Designing a minibinder against TsaE

The target is TsaE, a tRNA threonylcarbamoyladenosine biosynthesis protein from Cyanobacteriota.

Target sequence: MAATVCLSLGSAPALQKVAERLAVALFPGSVLCLSGDLGVGKTTFVQGLGRGLGCPTAPTSPTFSLIDEHLGGRLPLYHVDLYRLTPEQVPALHLEAYLSAQEFPPGVLAVEWPERLPRPFAECLYLRLALDETDRDGRSLTVESWGDRHGALLLDWLSP

The site combines a short strand (I67 to E69), neighbouring loops, a helical patch around L93 and A97, and a loop carrying Q102, E103 and F104. An 86-residue minibinder meets it with two helices.

Starting sequence: SEEELEDLEERLENQERNLESLKKRLEKLEAKLKKAEAEDPDSEEAEDLRERVAFLQARINHIKTVIEQTKEEIAAVKAEIAAAKQ

Here is the predicted structure of the unmutated complex.
């Protein structure tokens, strides 16, 4: 079941602040899918997540490395960029390994360009970023939750 | 620029940290595989571990390639900075 929230944000710093707040509620195994056109602020959002988790390194888009790990915060941040991949190539990344708590400590999986997934995650927050047509600094952020734990996460994020 | 260089150097440090972490995970997984193969090489456990080992090795090989690319970018930016100061 999906729940939906829509926010209007006036700036990139506002976007980062929202991500910092969301990071407080993240749990091991959280999955965040980040959709939106190039330059809309997906990586800026992930930087806010990293800050909110207390990661010592700032995320930059892992377009070539495909997956970067940011350790040292409250939870590991696994930052994925699928821009260069076709859906047929994505299974070779074995993204489920980052959720299994085996070789990889459980943390947060943040996926840019989730449209490249051959199948959507059954349990995630799906975030759509779009630029404001009349204010080039403004963004709209639409968040859908899938699965009970992520639904609870969304509700907790909305509660002060 | 010098800001670009600092960003690239931080990225390289994280990539090298990620590589070392992957290598440590691979060592542990290879030990588990060796034990499982000694018990029953045709078991589902041994087969699963082989796939996971192959995955970690592929990740390691890929990040090594990316590290070399990042080093090349760093060298190019350093050359640009040096040329601009001439």

All structures and outcomes here are model predictions, so experiments might show something different. Substitutions are always in the binder, and each design is made from and compared with the template, the best design so far.

1. What does N18->F do in helix 1? It scores below the template. N18 hydrogen-bonds to the backbone of target E69, whereas phenylalanine only packs, against target E69, L71, Y78 and P105. The pose shifts and binder R25 loses its salt bridge to target E69, suggesting that the ring gains surface at the expense of polar contacts.

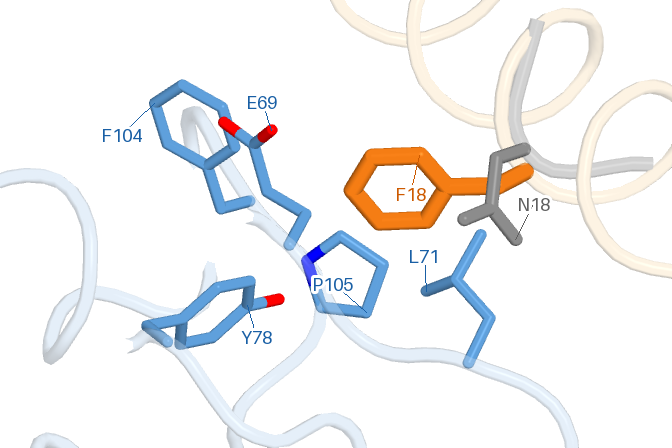
N18->F near target E69, L71, Y78 and P105, with the old binder laid onto the new pose; close-ups show old side chains gray, new ones orange and target residues blue. Each close-up shows one of several predicted models, with close polar atoms joined by dashes; the text counts only contacts that most of the models share.

2. How does S21->R + Q69->M + T70->M fare? This design scores above the template and replaces it. In helix 1, S21 only grazes the target, while R21 forms a salt bridge with target E69 and packs on target L71. In helix 2, M69 brushes target F64 as glutamine did, and position 70 still has no steady contact. Arginine is the likeliest contributor, though it is not tested alone.

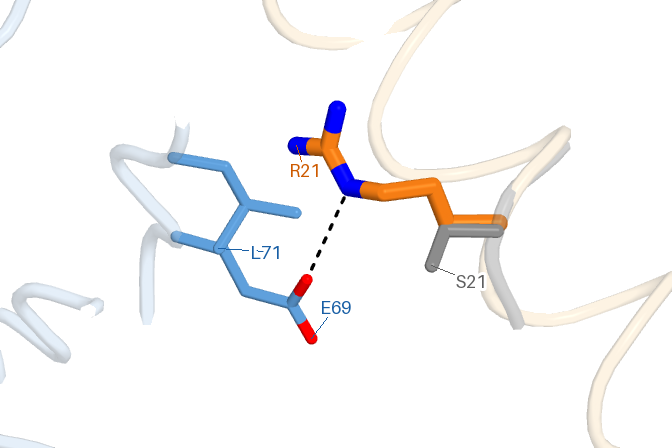
S21->R beside target E69 and L71.

3. What follows from L22->M + L29->M + R59->Y? The result falls far below the template, with no reliable pose. The helix 1 leucines normally rest on target F104 and E103, and R59 in helix 2 hydrogen-bonds to the backbone of target S65 and I67. Tyrosine probably cannot reproduce those bonds, but the methionines may also matter.

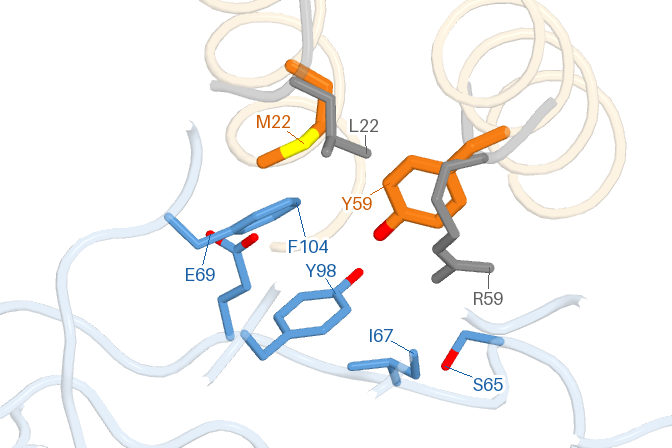
R59->Y and L22->M laid onto the earlier pose, near target S65, I67, E69 and F104.

4. What about R11->G + L29->Q + R52->M? It scores far below the template and cannot be placed confidently. In the template, R11 packs on target T60, L29 on target E103, and R52 pairs with target Q102 and E103. Methionine removes that charge pairing and glycine tends to destabilize helices, so either could contribute.

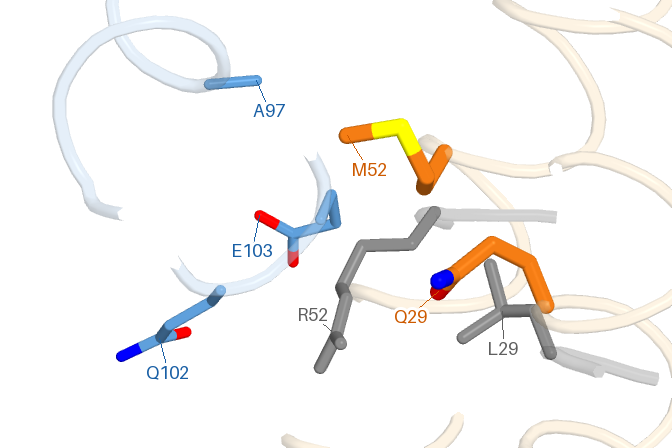
R52->M and L29->Q near target A97, Q102 and E103.

5. Does R11->Q in helix 1 change anything? It scores about level with the template, which stays. Arginine packs on target T60 and glutamine hardly reaches it, so this contact seems dispensable.

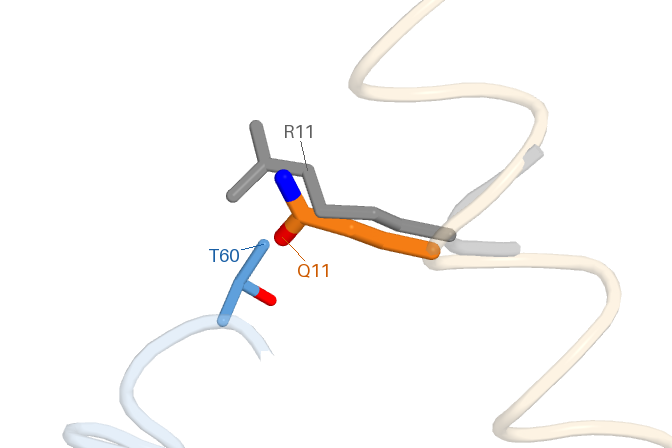
R11->Q beside target T60.

6. Where does R11->Q + R21->S + M69->Q land? It lands far below the template. S21 offers target E69 a hydrogen bond in place of a salt bridge and no longer packs on target L71, while binder Q69 loses its light touch on target F64. Since R11->Q alone is neutral, the two reversions are implicated, probably R21->S most.

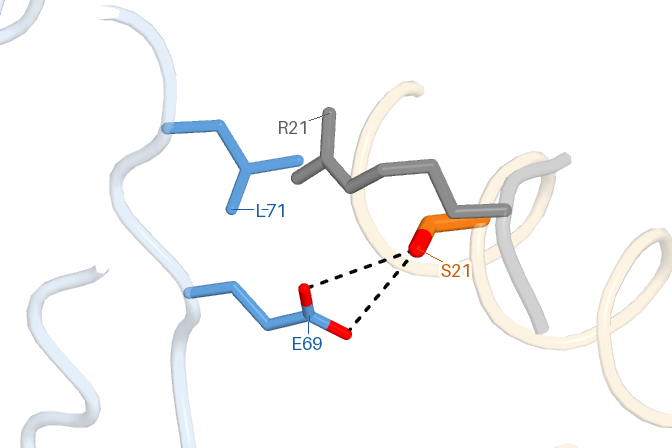
R21->S beside target E69 and L71.

7. How does V66->I in helix 2 compare? It scores below the template. Valine packs on target S65, and isoleucine also reaches target F64, but binder I63 loses its contact with target S65. The extra bulk may disturb a close fit.

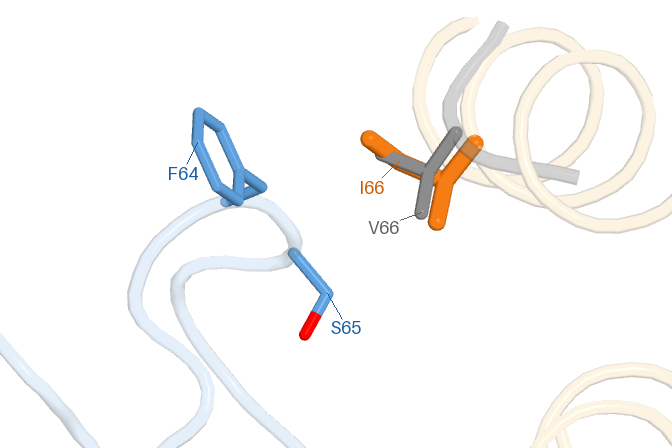
V66->I beside target F64 and S65.

8. What happens with Q15->K in helix 1? The design scores far below the template. A hydrogen bond to target D68 becomes a salt bridge, which looks attractive. Other contacts rearrange, with binder F55 leaving target A97 and binder I63 leaving target S65, but they do not clearly explain so large a drop.

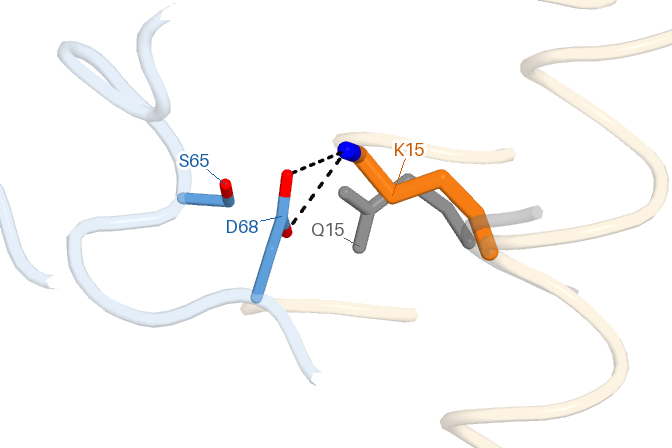
Q15->K near target S65 and D68.

9. What does N18->H do? It scores above the template and is carried forward. In the outgoing template N18 scarcely meets target E69, whereas histidine packs against it. A small polar ring may suit this spot beside an acid better than the larger, nonpolar phenylalanine, although that was tried on an earlier template.

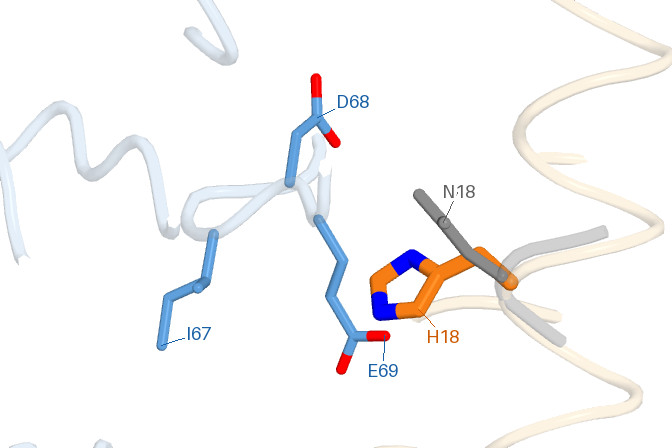
N18->H beside target I67, D68 and E69.

10. How does L22->D in helix 1 fare? It drops far below the template. Leucine packs on target F104, while aspartate gives up that hydrophobic contact and puts a negative charge near target E69, a likely source of repulsion. Binder R59 also loses its bond to the target S65 backbone.

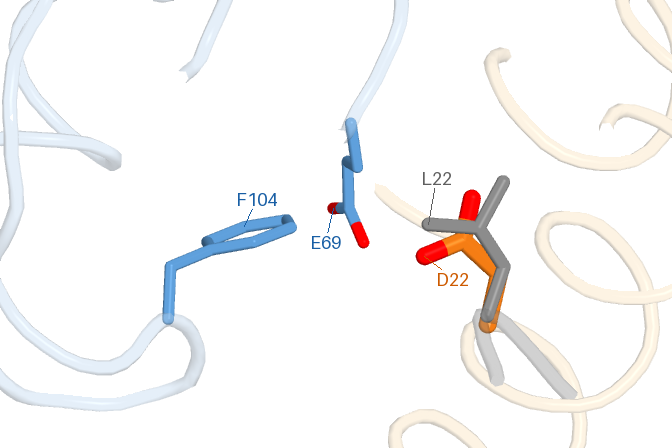
L22->D near target E69 and F104.

11. What is the effect of F55->A in helix 2? The score is far below the template's. Phenylalanine lies across target L93, H94, A97 and F104, and alanine reaches only H94. Binder L56 also loses target F104, so the ring appears to organize this largely hydrophobic patch.

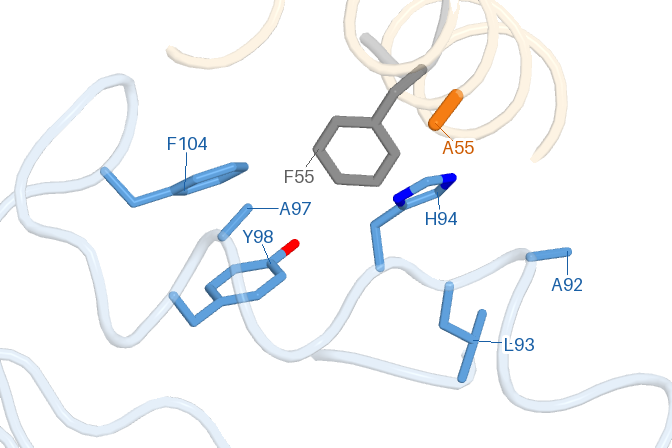
F55->A among target L93, H94, A97 and F104.

12. What about N14->Q + L29->K + F55->Y? Together they score far below the template. Q14 packs on target T57 as asparagine did, and K29 turns packing on target E103 into a salt bridge. Y55 hydrogen-bonds to the target L93 backbone but loses target A97. Binder R25 loses its backbone bond to target E103, and binder L56 leaves target F104. The new polar contacts seem not to repay these losses, though no substitution is isolated.

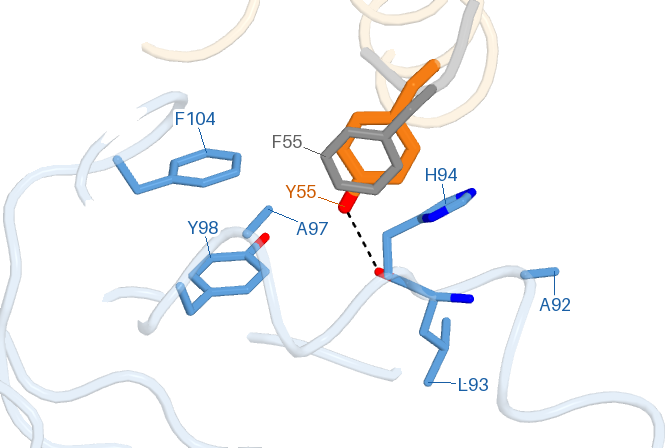
F55->Y among target L93, H94, A97 and F104.

13. How does R25->N + F55->L + R59->Y turn out? It comes in far below the template, without a dependable pose. R25 in helix 1 normally links target E69, E103 and F104, and asparagine is shorter and uncharged. The F55 ring and R59's backbone bonds go too, so the cause cannot be singled out.

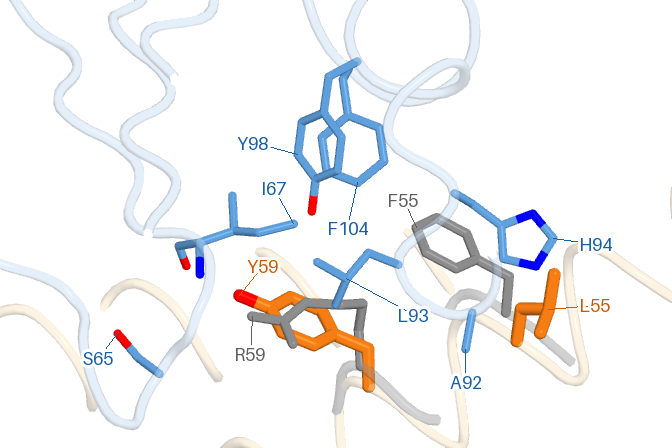
F55->L and R59->Y laid onto the earlier pose, near target S65, I67, L93, H94 and F104.

14. What does R52->K do in helix 2? It scores far below the template, and the pose becomes uncertain. Arginine hydrogen-bonds to target Q102 and forms a salt bridge with target E103. Lysine keeps the charge, so arginine's reach and broad hydrogen-bonding tip probably matter.

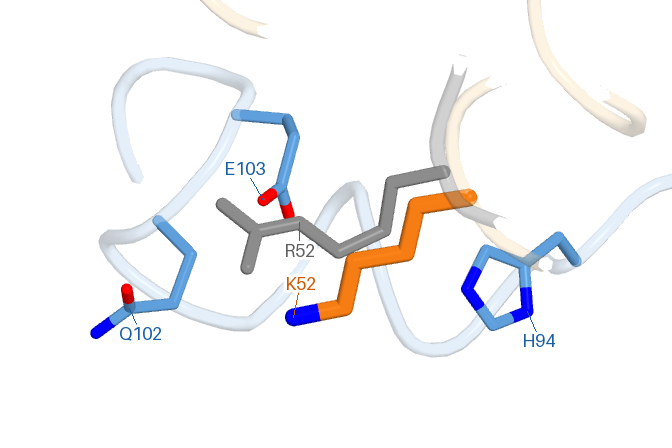
R52->K near target H94, Q102 and E103.

15. And R25->H? This scores far below the template, with no convincing placement. Arginine pairs with target E69, bonds to the target E103 backbone and packs on target F104. Histidine, shorter and mostly neutral, probably cannot do all three.

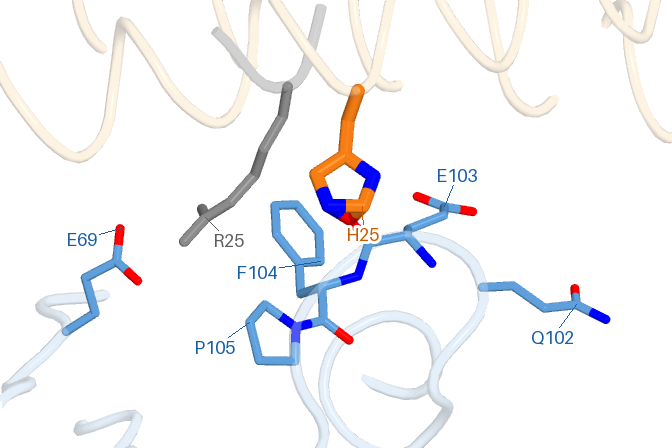
R25->H near target E69, E103 and F104.

16. Where does Q15->K + L22->M + H62->F stand? It stands far below the template and yields no trustworthy pose. H62 in helix 2 bonds to the target F64 backbone and packs on target S65 and L66, and phenylalanine's ring cannot make that bond. L22's fit on target F104 may change too, and Q15->K is already costly alone.

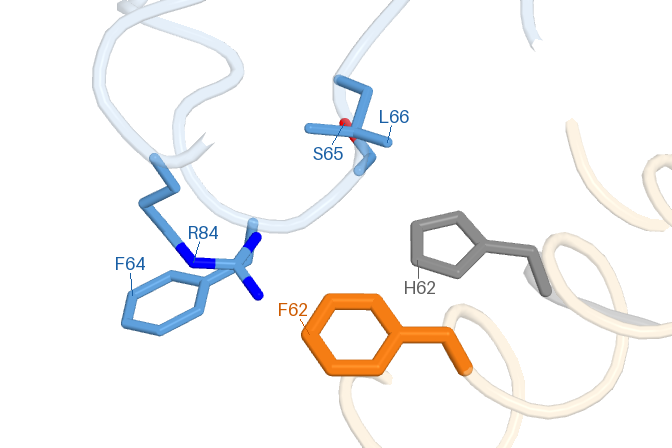
H62->F near target F64, S65 and L66.

17. What comes of H18->F + R21->E + R25->K? The design scores far below the template, its pose unresolved. All three original residues contact target E69. Glutamate at 21 would face a like charge, a plausible cause, though the loss of H18 or R25 may add to it.

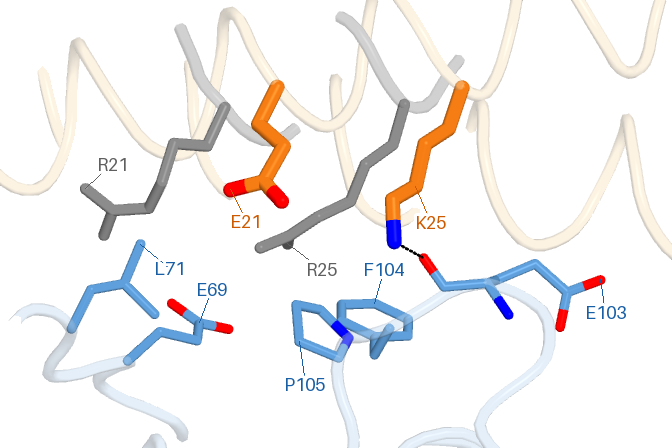
R25->K and R21->E near target E69, L71, E103 and F104.

18. How does R25->V + L56->K + H62->Y compare? It scores far below the template, with no confident placement. Valine cannot supply R25's salt bridge, lysine brings charge to where L56 packs on target F104, and tyrosine is bulkier than H62. Their separate effects are unknown.

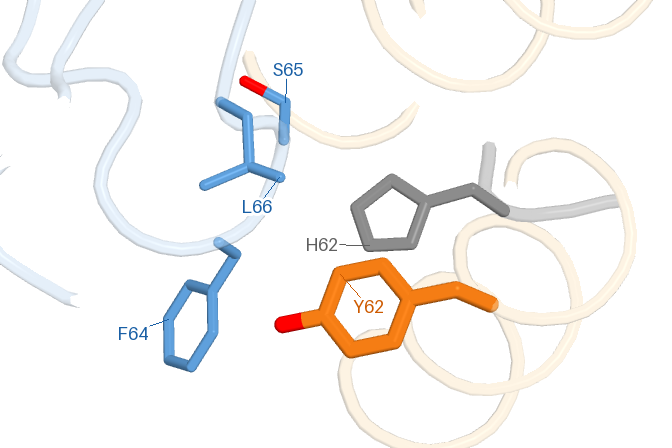
H62->Y near target F64, S65 and L66.

The best overall is design 9, which carries N18->H + S21->R + Q69->M + T70->M. It scores far above the start, and its predicted interface is confident.

Final sequence: SEEELEDLEERLENQERHLERLKKRLEKLEAKLKKAEAEDPDSEEAEDLRERVAFLQARINHIKTVIEMMKEEIAAVKAEIAAAKQ

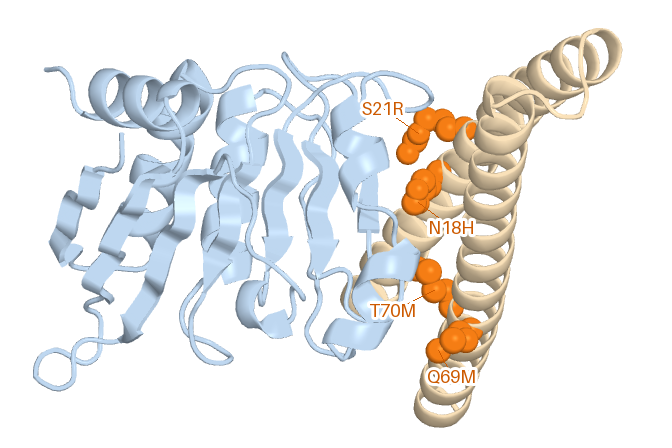
The final complex, with the target pale blue, the binder pale orange and side chains that differ from the start as orange spheres.

The predictions favor a binder that surrounds target E69 with H18, R21 and R25, and meets target Q102 and E103 with arginine at 52. They favor hydrophobic cover for target F104 from L22, F55 and L56, with the F55 ring extending over the helical patch. Neutral Q15 suits target D68, and compact V66 suits target S65. Binder R59 and H62 supply hydrogen bonds to the target backbone and look worth keeping, though they are changed only in combinations. Position 11 tolerates glutamine.

The predictions argue against acidic residues near target E69, shrinking F55, replacing R25 or R52, and adding bulk at 66. An extra salt bridge or packing contact is not enough by itself, since several designs gain one, lose contacts elsewhere and score below the template.